A phenylalanine stands out from a lysine-bearing helix at the site studied here, on the VapC9 PIN-like domain-containing protein of Parvarchaeum. All structures and binding outcomes below are predictions from modelled interfaces, not measurements.

Target: MNEVVIDTNIMVYCFDNKLDLKVLLDNSLQENFSLVTIKKCMDELIQIKRQDVHKFFLFYGIKIIDFNVYKNTDSSLLEYCKGKKCFLFTEDKDLRNNAIRLGIKTLSLNGRSVKITG

Starting 91-residue minibinder: NLEHALIMLYFRMFDALIDVYTGKAEDKEAVEEGKKNVEKYARSEKLSGSEIEKIKKIIKKADEFLEAFKKKDKKRMDKILDEMIVIVNAQ

Co-folded model of the target and the binder:
Amino acid sequence: MNEVVIDTNIMVYCFDNKLDLKVLLDNSLQENFSLVTIKKCMDELIQIKRQDVHKFFLFYGIKIIDFNVYKNTDSSLLEYCKGKKCFLFTEDKDLRNNAIRLGIKTLSLNGRSVKITG
Amino acid sequence: NLEHALIMLYFRMFDALIDVYTGKAEDKEAVEEGKKNVEKYARSEKLSGSEIEKIKKIIKKADEFLEAFKKKDKKRMDKILDEMIVIVNAQ
Repeated sequence: MNEVVIDTNIMVYCFDNKLDLKVLLDNSLQENFSLVTIKKCMDELIQIKRQDVHKFFLFYGIKIIDFNVYKNTDSSLLEYCKGKKCFLFTEDKDLRNNAIRLGIKTLSLNGRSVKITG
Repeated sequence: NLEHALIMLYFRMFDALIDVYTGKAEDKEAVEEGKKNVEKYARSEKLSGSEIEKIKKIIKKADEFLEAFKKKDKKRMDKILDEMIVIVNAQ
């Protein structure tokens, strides 16, 4: 089963725009998946004062991985995804480019659908 | 499947609660609609006893939240949202 690893900004964007992440991915991906984030991304929601988004995704029931190997969140995301069969879902161009260099498939938003790159 | 449909109704109701909590929504209409849809689903589908009890607890918390909103008690609204998170993830 593929993991779809989401970053902080995807959670904020989906919440703010009323996009149902599970529905969006179900419509766009042809395979089963599980939604995953790392604890650093959840912690970032609190740091940027988005407790609303934090509460919503706790209720929504994404899998939160306690993966804290680097100080930098992007580096921890890349290391988590490295060598796994997963998608990294991000709108950050630099993070996406780094993921592609490491052989990690990425997802990006395309209106009310998702585009695969990598 | 039936479990996925109920989860979607929970999300819509909880999203409406969050909009009230943040001040994005000025009234309780979306919350009441969310409650009604969950209750309708519970009446029309064969759910387990544990699922029905979870629904009852969630609806009760939504009612308590709306009372806190009427009193403008944001601290209690926040606590109730956290309690709902615990209830929905139980078991």

That phenylalanine is the target's Phe59, which the binder meets with its first and fourth helices. Each design mutates the parent, the best binder so far, and replaces it only if predicted to be better.

## Design 1: Ile18Leu

Does the Ile18Leu variant bind the target less well than the parent?

Result: No, it is predicted to bind better. In the binder's first helix, Ile18 touches target Phe15 and Lys55, while leucine also reaches Asp52 and Phe56. Branching farther from the backbone probably lets it fill this space better. Leu18 is carried forward.

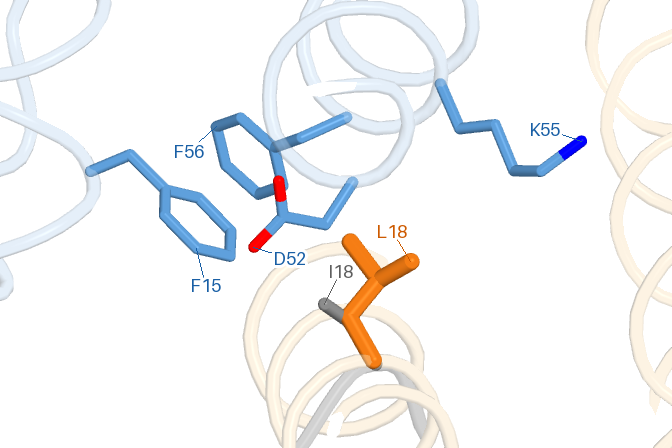
Ile18Leu beside target Phe15, Asp52, Lys55 and Phe56, with the old side chain gray, the new one orange and target residues blue. Only one of the repeated predictions is pictured each time, with dashes for its possible hydrogen bonds; the text follows the consensus of the predictions, so the two can differ.

## Design 2: Phe14Arg

Does Phe14Arg compromise binding?

Result: Yes, predicted binding suffers. Phe14, in the first helix, lies against target Lys55, Phe56 and Phe59. Arginine leaves those rings for Phe15 and Asp52, bringing its positive charge near Lys55. The binder shifts, and its Phe11 loses target Phe59 and Tyr60.

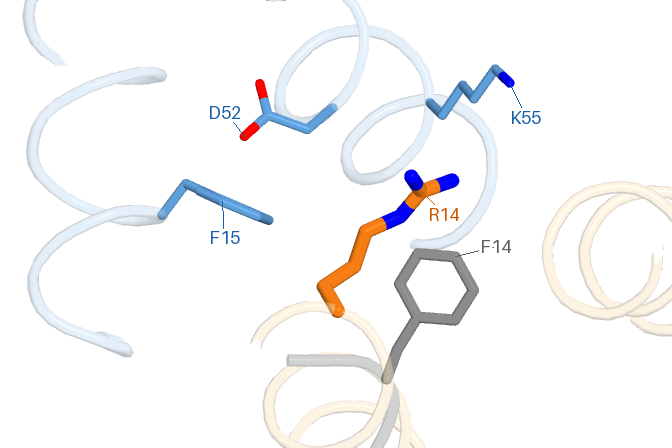
Phe14Arg near target Phe15, Asp52 and Lys55, with the old binder overlaid on the new pose.

## Design 3: Met8Lys

True or false: Met8Lys would impair recognition of the target.

Result: False; predicted recognition stays steady. First-helix Met8 touches target Asp20 and Val23, whereas lysine finds no lasting partner, suggesting that these contacts contribute little.

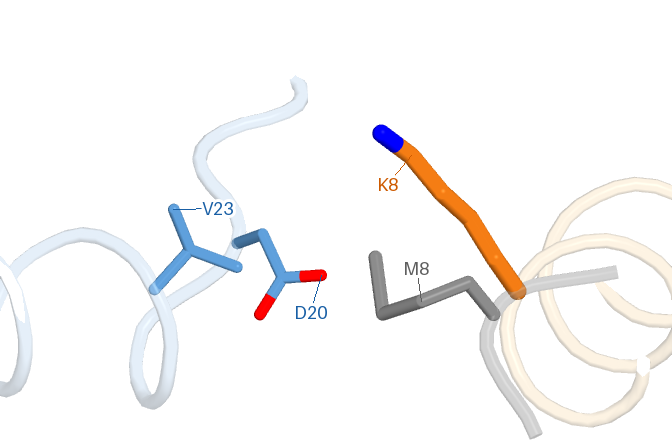
Met8Lys near target Asp20 and Val23.

## Design 4: Lys28Leu

Is the Lys28Leu variant a weaker or stronger partner?

Result: Neither, in the prediction. This binder position lies in a loop, where neither side chain consistently reaches the target.

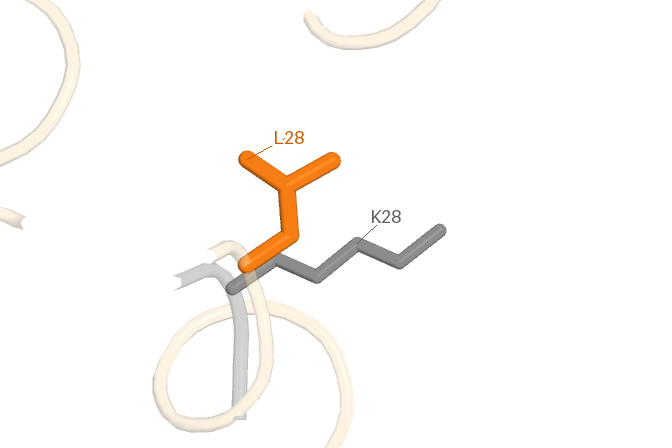
Lys28Leu, with no target residue close enough to draw.

## Design 5: Phe11Leu

Is Phe11Leu predicted to strengthen or weaken binding?

Result: It is predicted to strengthen it. First-helix Phe11 meets target Phe59 and Tyr60; leucine keeps both and adds Phe56. A smaller hydrophobic side chain may nestle among these rings more easily. Leu11 joins Leu18 in the parent.

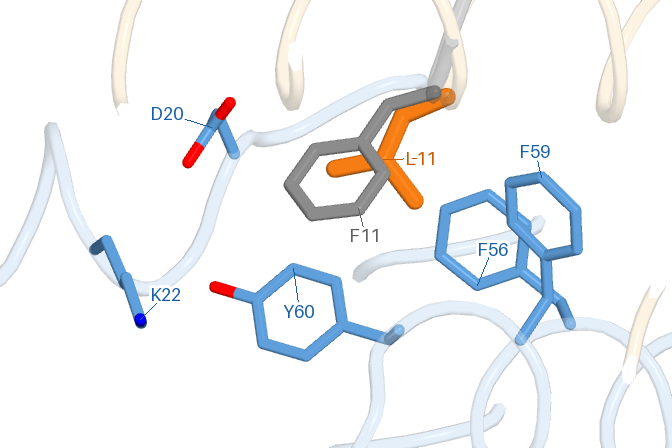
Phe11Leu among target Asp20, Lys22, Phe56, Phe59 and Tyr60.

## Design 6: Val88Leu

With Val88Leu, would the complex be more or less stable?

Result: Much less stable, as modelled. Both side chains touch target Phe59 from the fourth helix, but neighboring binder Asn89 loses its hydrogen bond to the backbone of target Leu58. Leucine's particular shape may disturb the local fit.

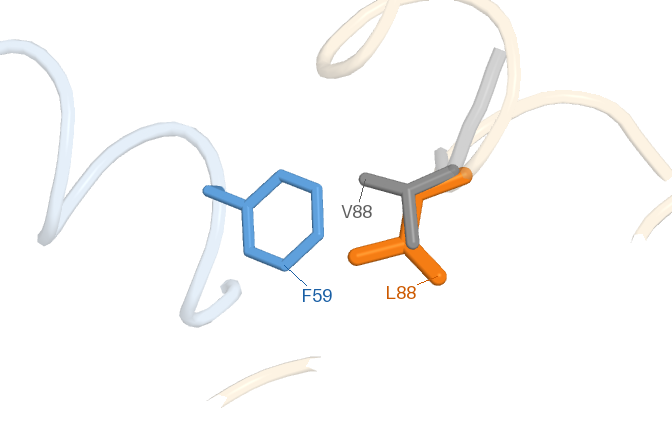
Val88Leu beside target Phe59.

## Design 7: Val88His

Does the Val88His variant bind less well than the parent?

Result: No, it is expected to bind about as well. Histidine takes over valine's contact with target Phe59 and preserves the binder's Asn89 hydrogen bond. Binder Met8 loses target Asp20, and binder Lys24 its salt bridge to target Asp52, at no evident cost.

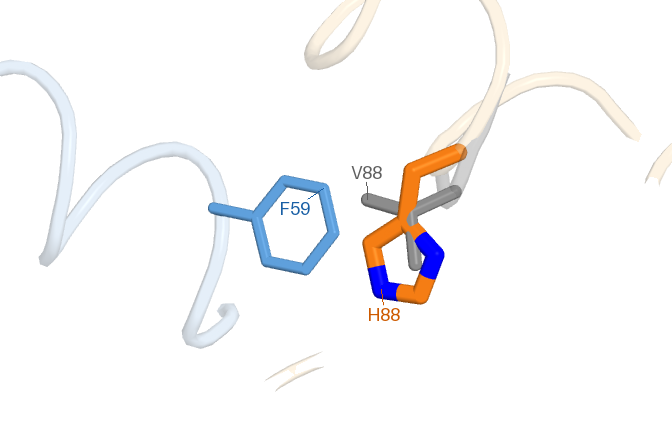
Val88His beside target Phe59.

## Design 8: Val88Met

Does Val88Met compromise binding?

Result: No, predicted binding matches the parent's. Flexible methionine keeps the contact with target Phe59 and disturbs nothing else, so size alone cannot explain leucine's penalty.

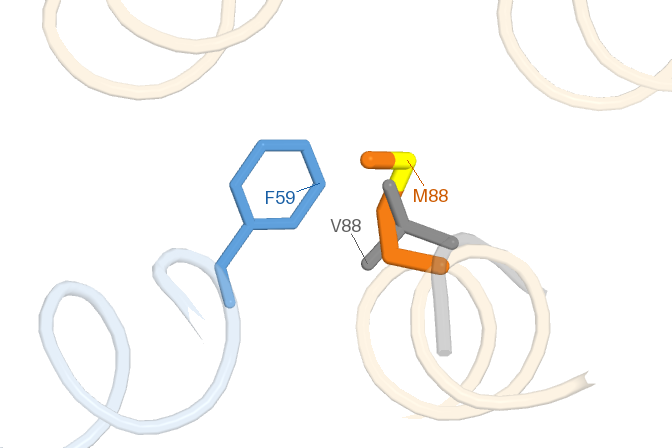
Val88Met beside target Phe59.

## Design 9: Thr22Gln

True or false: Thr22Gln would impair recognition.

Result: True; recognition is predicted to suffer. Threonine and the longer glutamine both touch target Asp52 from the first helix, so the contacts leave this loss unexplained.

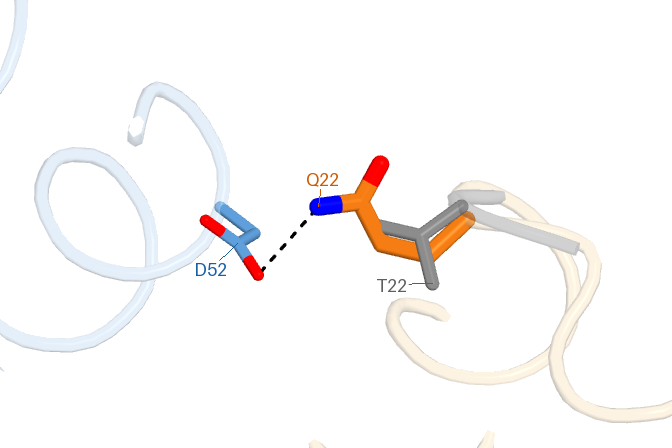
Thr22Gln beside target Asp52.

## Design 10: Phe14Leu

Is the Phe14Leu variant a weaker or stronger partner?

Result: Far weaker, the prediction says. Leucine retains target Phe56 and Phe59 but misses Lys55. Elsewhere, binder Met8, Lys24 and Asn89 lose their links to target Asp20, Asp52 and Leu58, respectively. Hydrophobicity alone seems insufficient here.

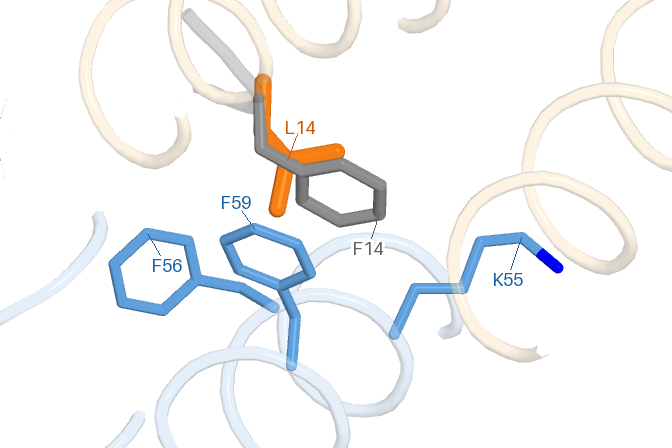
Phe14Leu near target Lys55, Phe56 and Phe59.

## Design 11: Phe14Arg

Is Phe14Arg predicted to strengthen or weaken binding now that the parent carries Leu11?

Result: It is predicted to weaken it greatly. Arginine trades target Lys55, Phe56 and Phe59 for Phe15 alone. The binder shifts again, drawing its Leu11 off target Phe59 and Tyr60. New contacts, including a salt bridge from binder Glu3 to target Lys22, apparently cannot compensate.

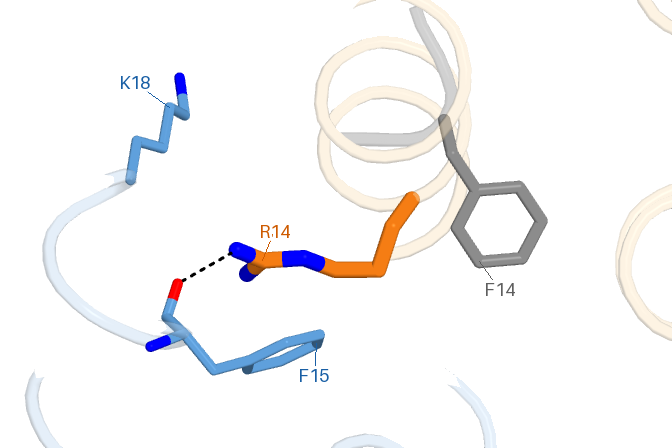
Phe14Arg near target Phe15 and Lys18, with the old binder overlaid on the new pose.

## Design 12: Tyr10Glu

With Tyr10Glu, would the complex be more or less stable?

Result: About equally stable, as modelled. Glutamate still touches target Phe59 from the first helix, so a ring seems unnecessary here. Binder Lys24 again loses its salt bridge without apparent harm.

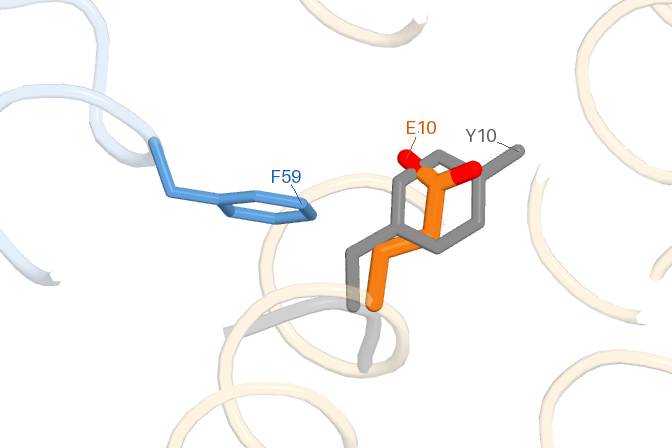
Tyr10Glu beside target Phe59.

## Design 13: Phe14Tyr

Does the Phe14Tyr variant bind less well than the parent?

Result: Yes, predicted binding is far poorer. Tyrosine adds only a hydroxyl, yet it leaves target Lys55, Phe56 and Phe59 to touch Phe15 and hydrogen-bond with Asp52. The binder moves much as with arginine, its Leu11 losing target Phe59 and Tyr60.

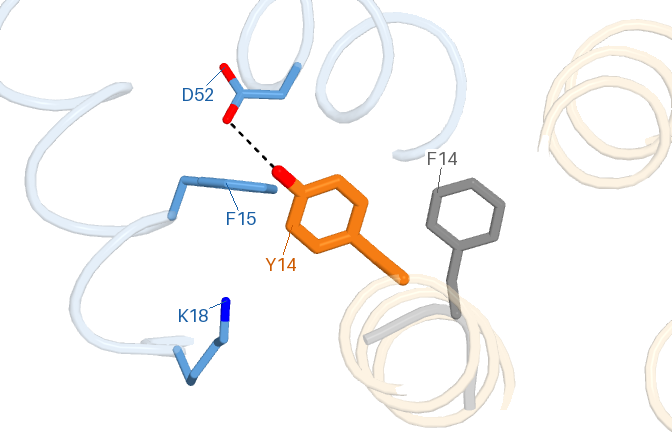
Phe14Tyr near target Phe15, Lys18 and Asp52, with the old binder overlaid on the new pose.

## Design 14: Val88Asp

Does Val88Asp compromise binding?

Result: Yes, severely, according to the prediction. No reliable bound arrangement emerges, so the new contacts are unknown. Burying a negative charge where valine meets target Phe59 is plausibly costly.

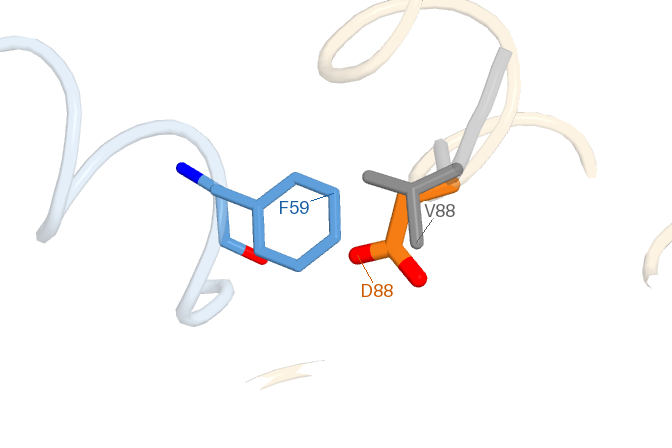
Val88Asp near target Phe59.

## Design 15: Phe14Gln

True or false: Phe14Gln would impair recognition.

Result: False; predicted recognition holds steady. Glutamine gives up phenylalanine's partners, touching target Phe15 and hydrogen-bonding to the backbone of Asp52. That bond may compensate, but the binder shifts much as with arginine and tyrosine, so the contacts do not fully explain the difference. The parent keeps Phe14.

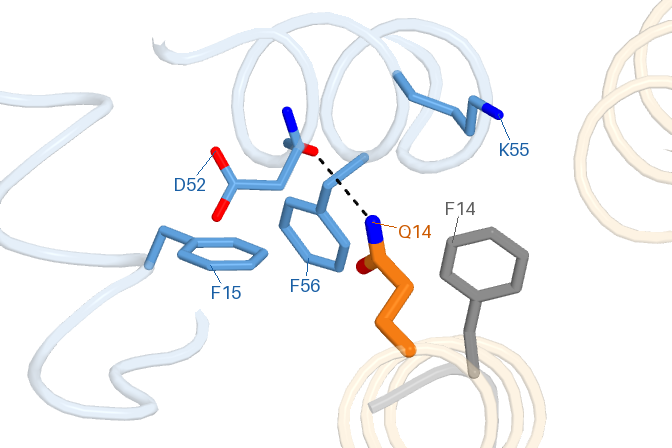
Phe14Gln near target Phe15, Asp52, Lys55 and Phe56, with the old binder overlaid on the new pose.

## Design 16: Asp15His

Is the Asp15His variant a weaker or stronger partner?

Result: Stronger, by prediction. First-helix Asp15 forms a salt bridge with target Lys18. Histidine surrenders the bridge but still touches that lysine, and adds target Phe15 and Phe56. Packing against these rings probably outweighs both the lost ion pair and the binder's Lys24 salt bridge, which also disappears. His15 is carried forward.

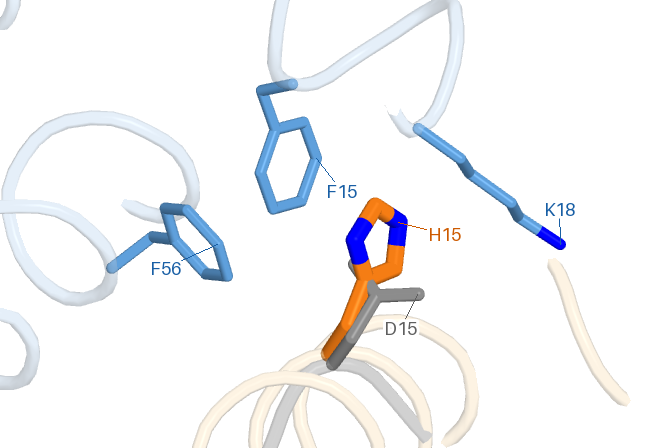
Asp15His beside target Phe15, Lys18 and Phe56.

## Design 17: His4Met

Is His4Met predicted to strengthen or weaken binding?

Result: Neither; predicted binding stays about the same. Near the start of the first helix, either side chain rests against target Lys22, suggesting a tolerant position.

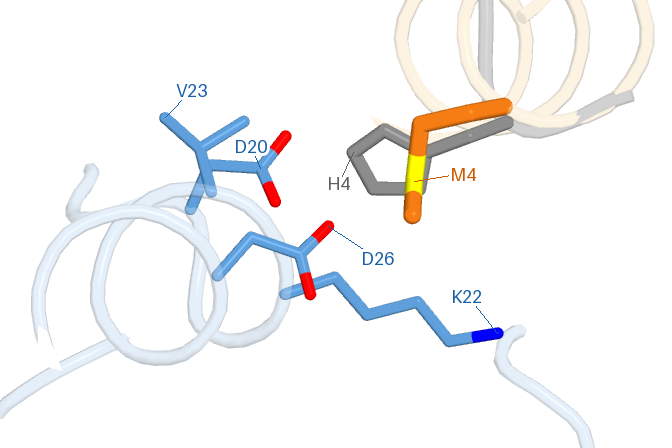
His4Met near target Asp20, Lys22, Val23 and Asp26.

## Design 18: Leu18Tyr

With Leu18Tyr, would the complex be more or less stable?

Result: Much less stable, as modelled, with no dependable placement of the binder. Leucine fits among target Phe15, Asp52, Lys55 and Phe56, a space probably too tight for tyrosine's rigid ring.

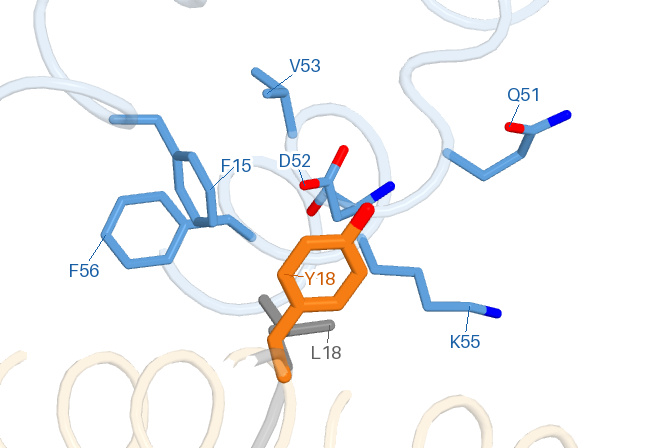
Leu18Tyr overlaid on the parent's pose, near target Phe15, Gln51, Asp52, Val53, Lys55 and Phe56.

## What the predictions favor

The best design is Phe11Leu/Asp15His/Ile18Leu, predicted with a confident interface and far better binding than the starting minibinder.

Final sequence: NLEHALIMLYLRMFHALLDVYTGKAEDKEAVEEGKKNVEKYARSEKLSGSEIEKIKKIIKKADEFLEAFKKKDKKRMDKILDEMIVIVNAQ

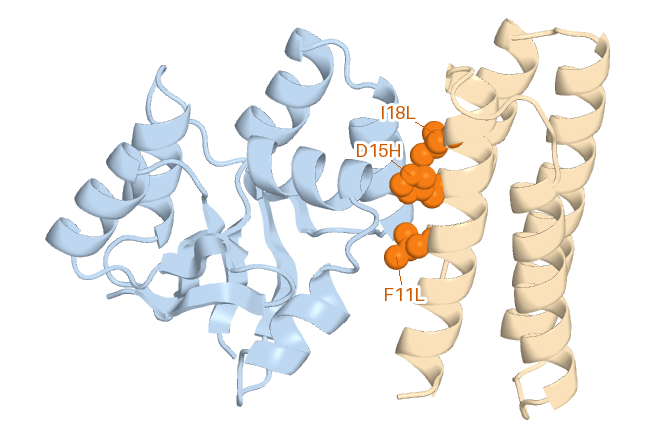
The final complex, with the target pale blue, the binder pale orange and the mutated side chains as orange spheres.

The predictions favor close packing against the target's aromatic patch of Phe15, Phe56, Phe59 and Tyr60. Each accepted mutation adds contact with target Phe56, using leucine at binder positions 11 and 18 and histidine at 15. Binder position 14 favors phenylalanine, matched only by glutamine in a shifted pose. Position 88 accepts valine, methionine or histidine, and position 22 prefers threonine to glutamine.

The binder's fourth helix also supplies Asp78 and Asp82 for salt bridges to target Lys55, Leu81 and Ile85 for hydrophobic packing, and Asn89 for a backbone hydrogen bond, though none is tested by mutation. Binder positions 4, 8, 10 and 28 tolerate the substitutions tried. The predictions advise against arginine, leucine or tyrosine at binder position 14, tyrosine at 18, and leucine or aspartate at 88.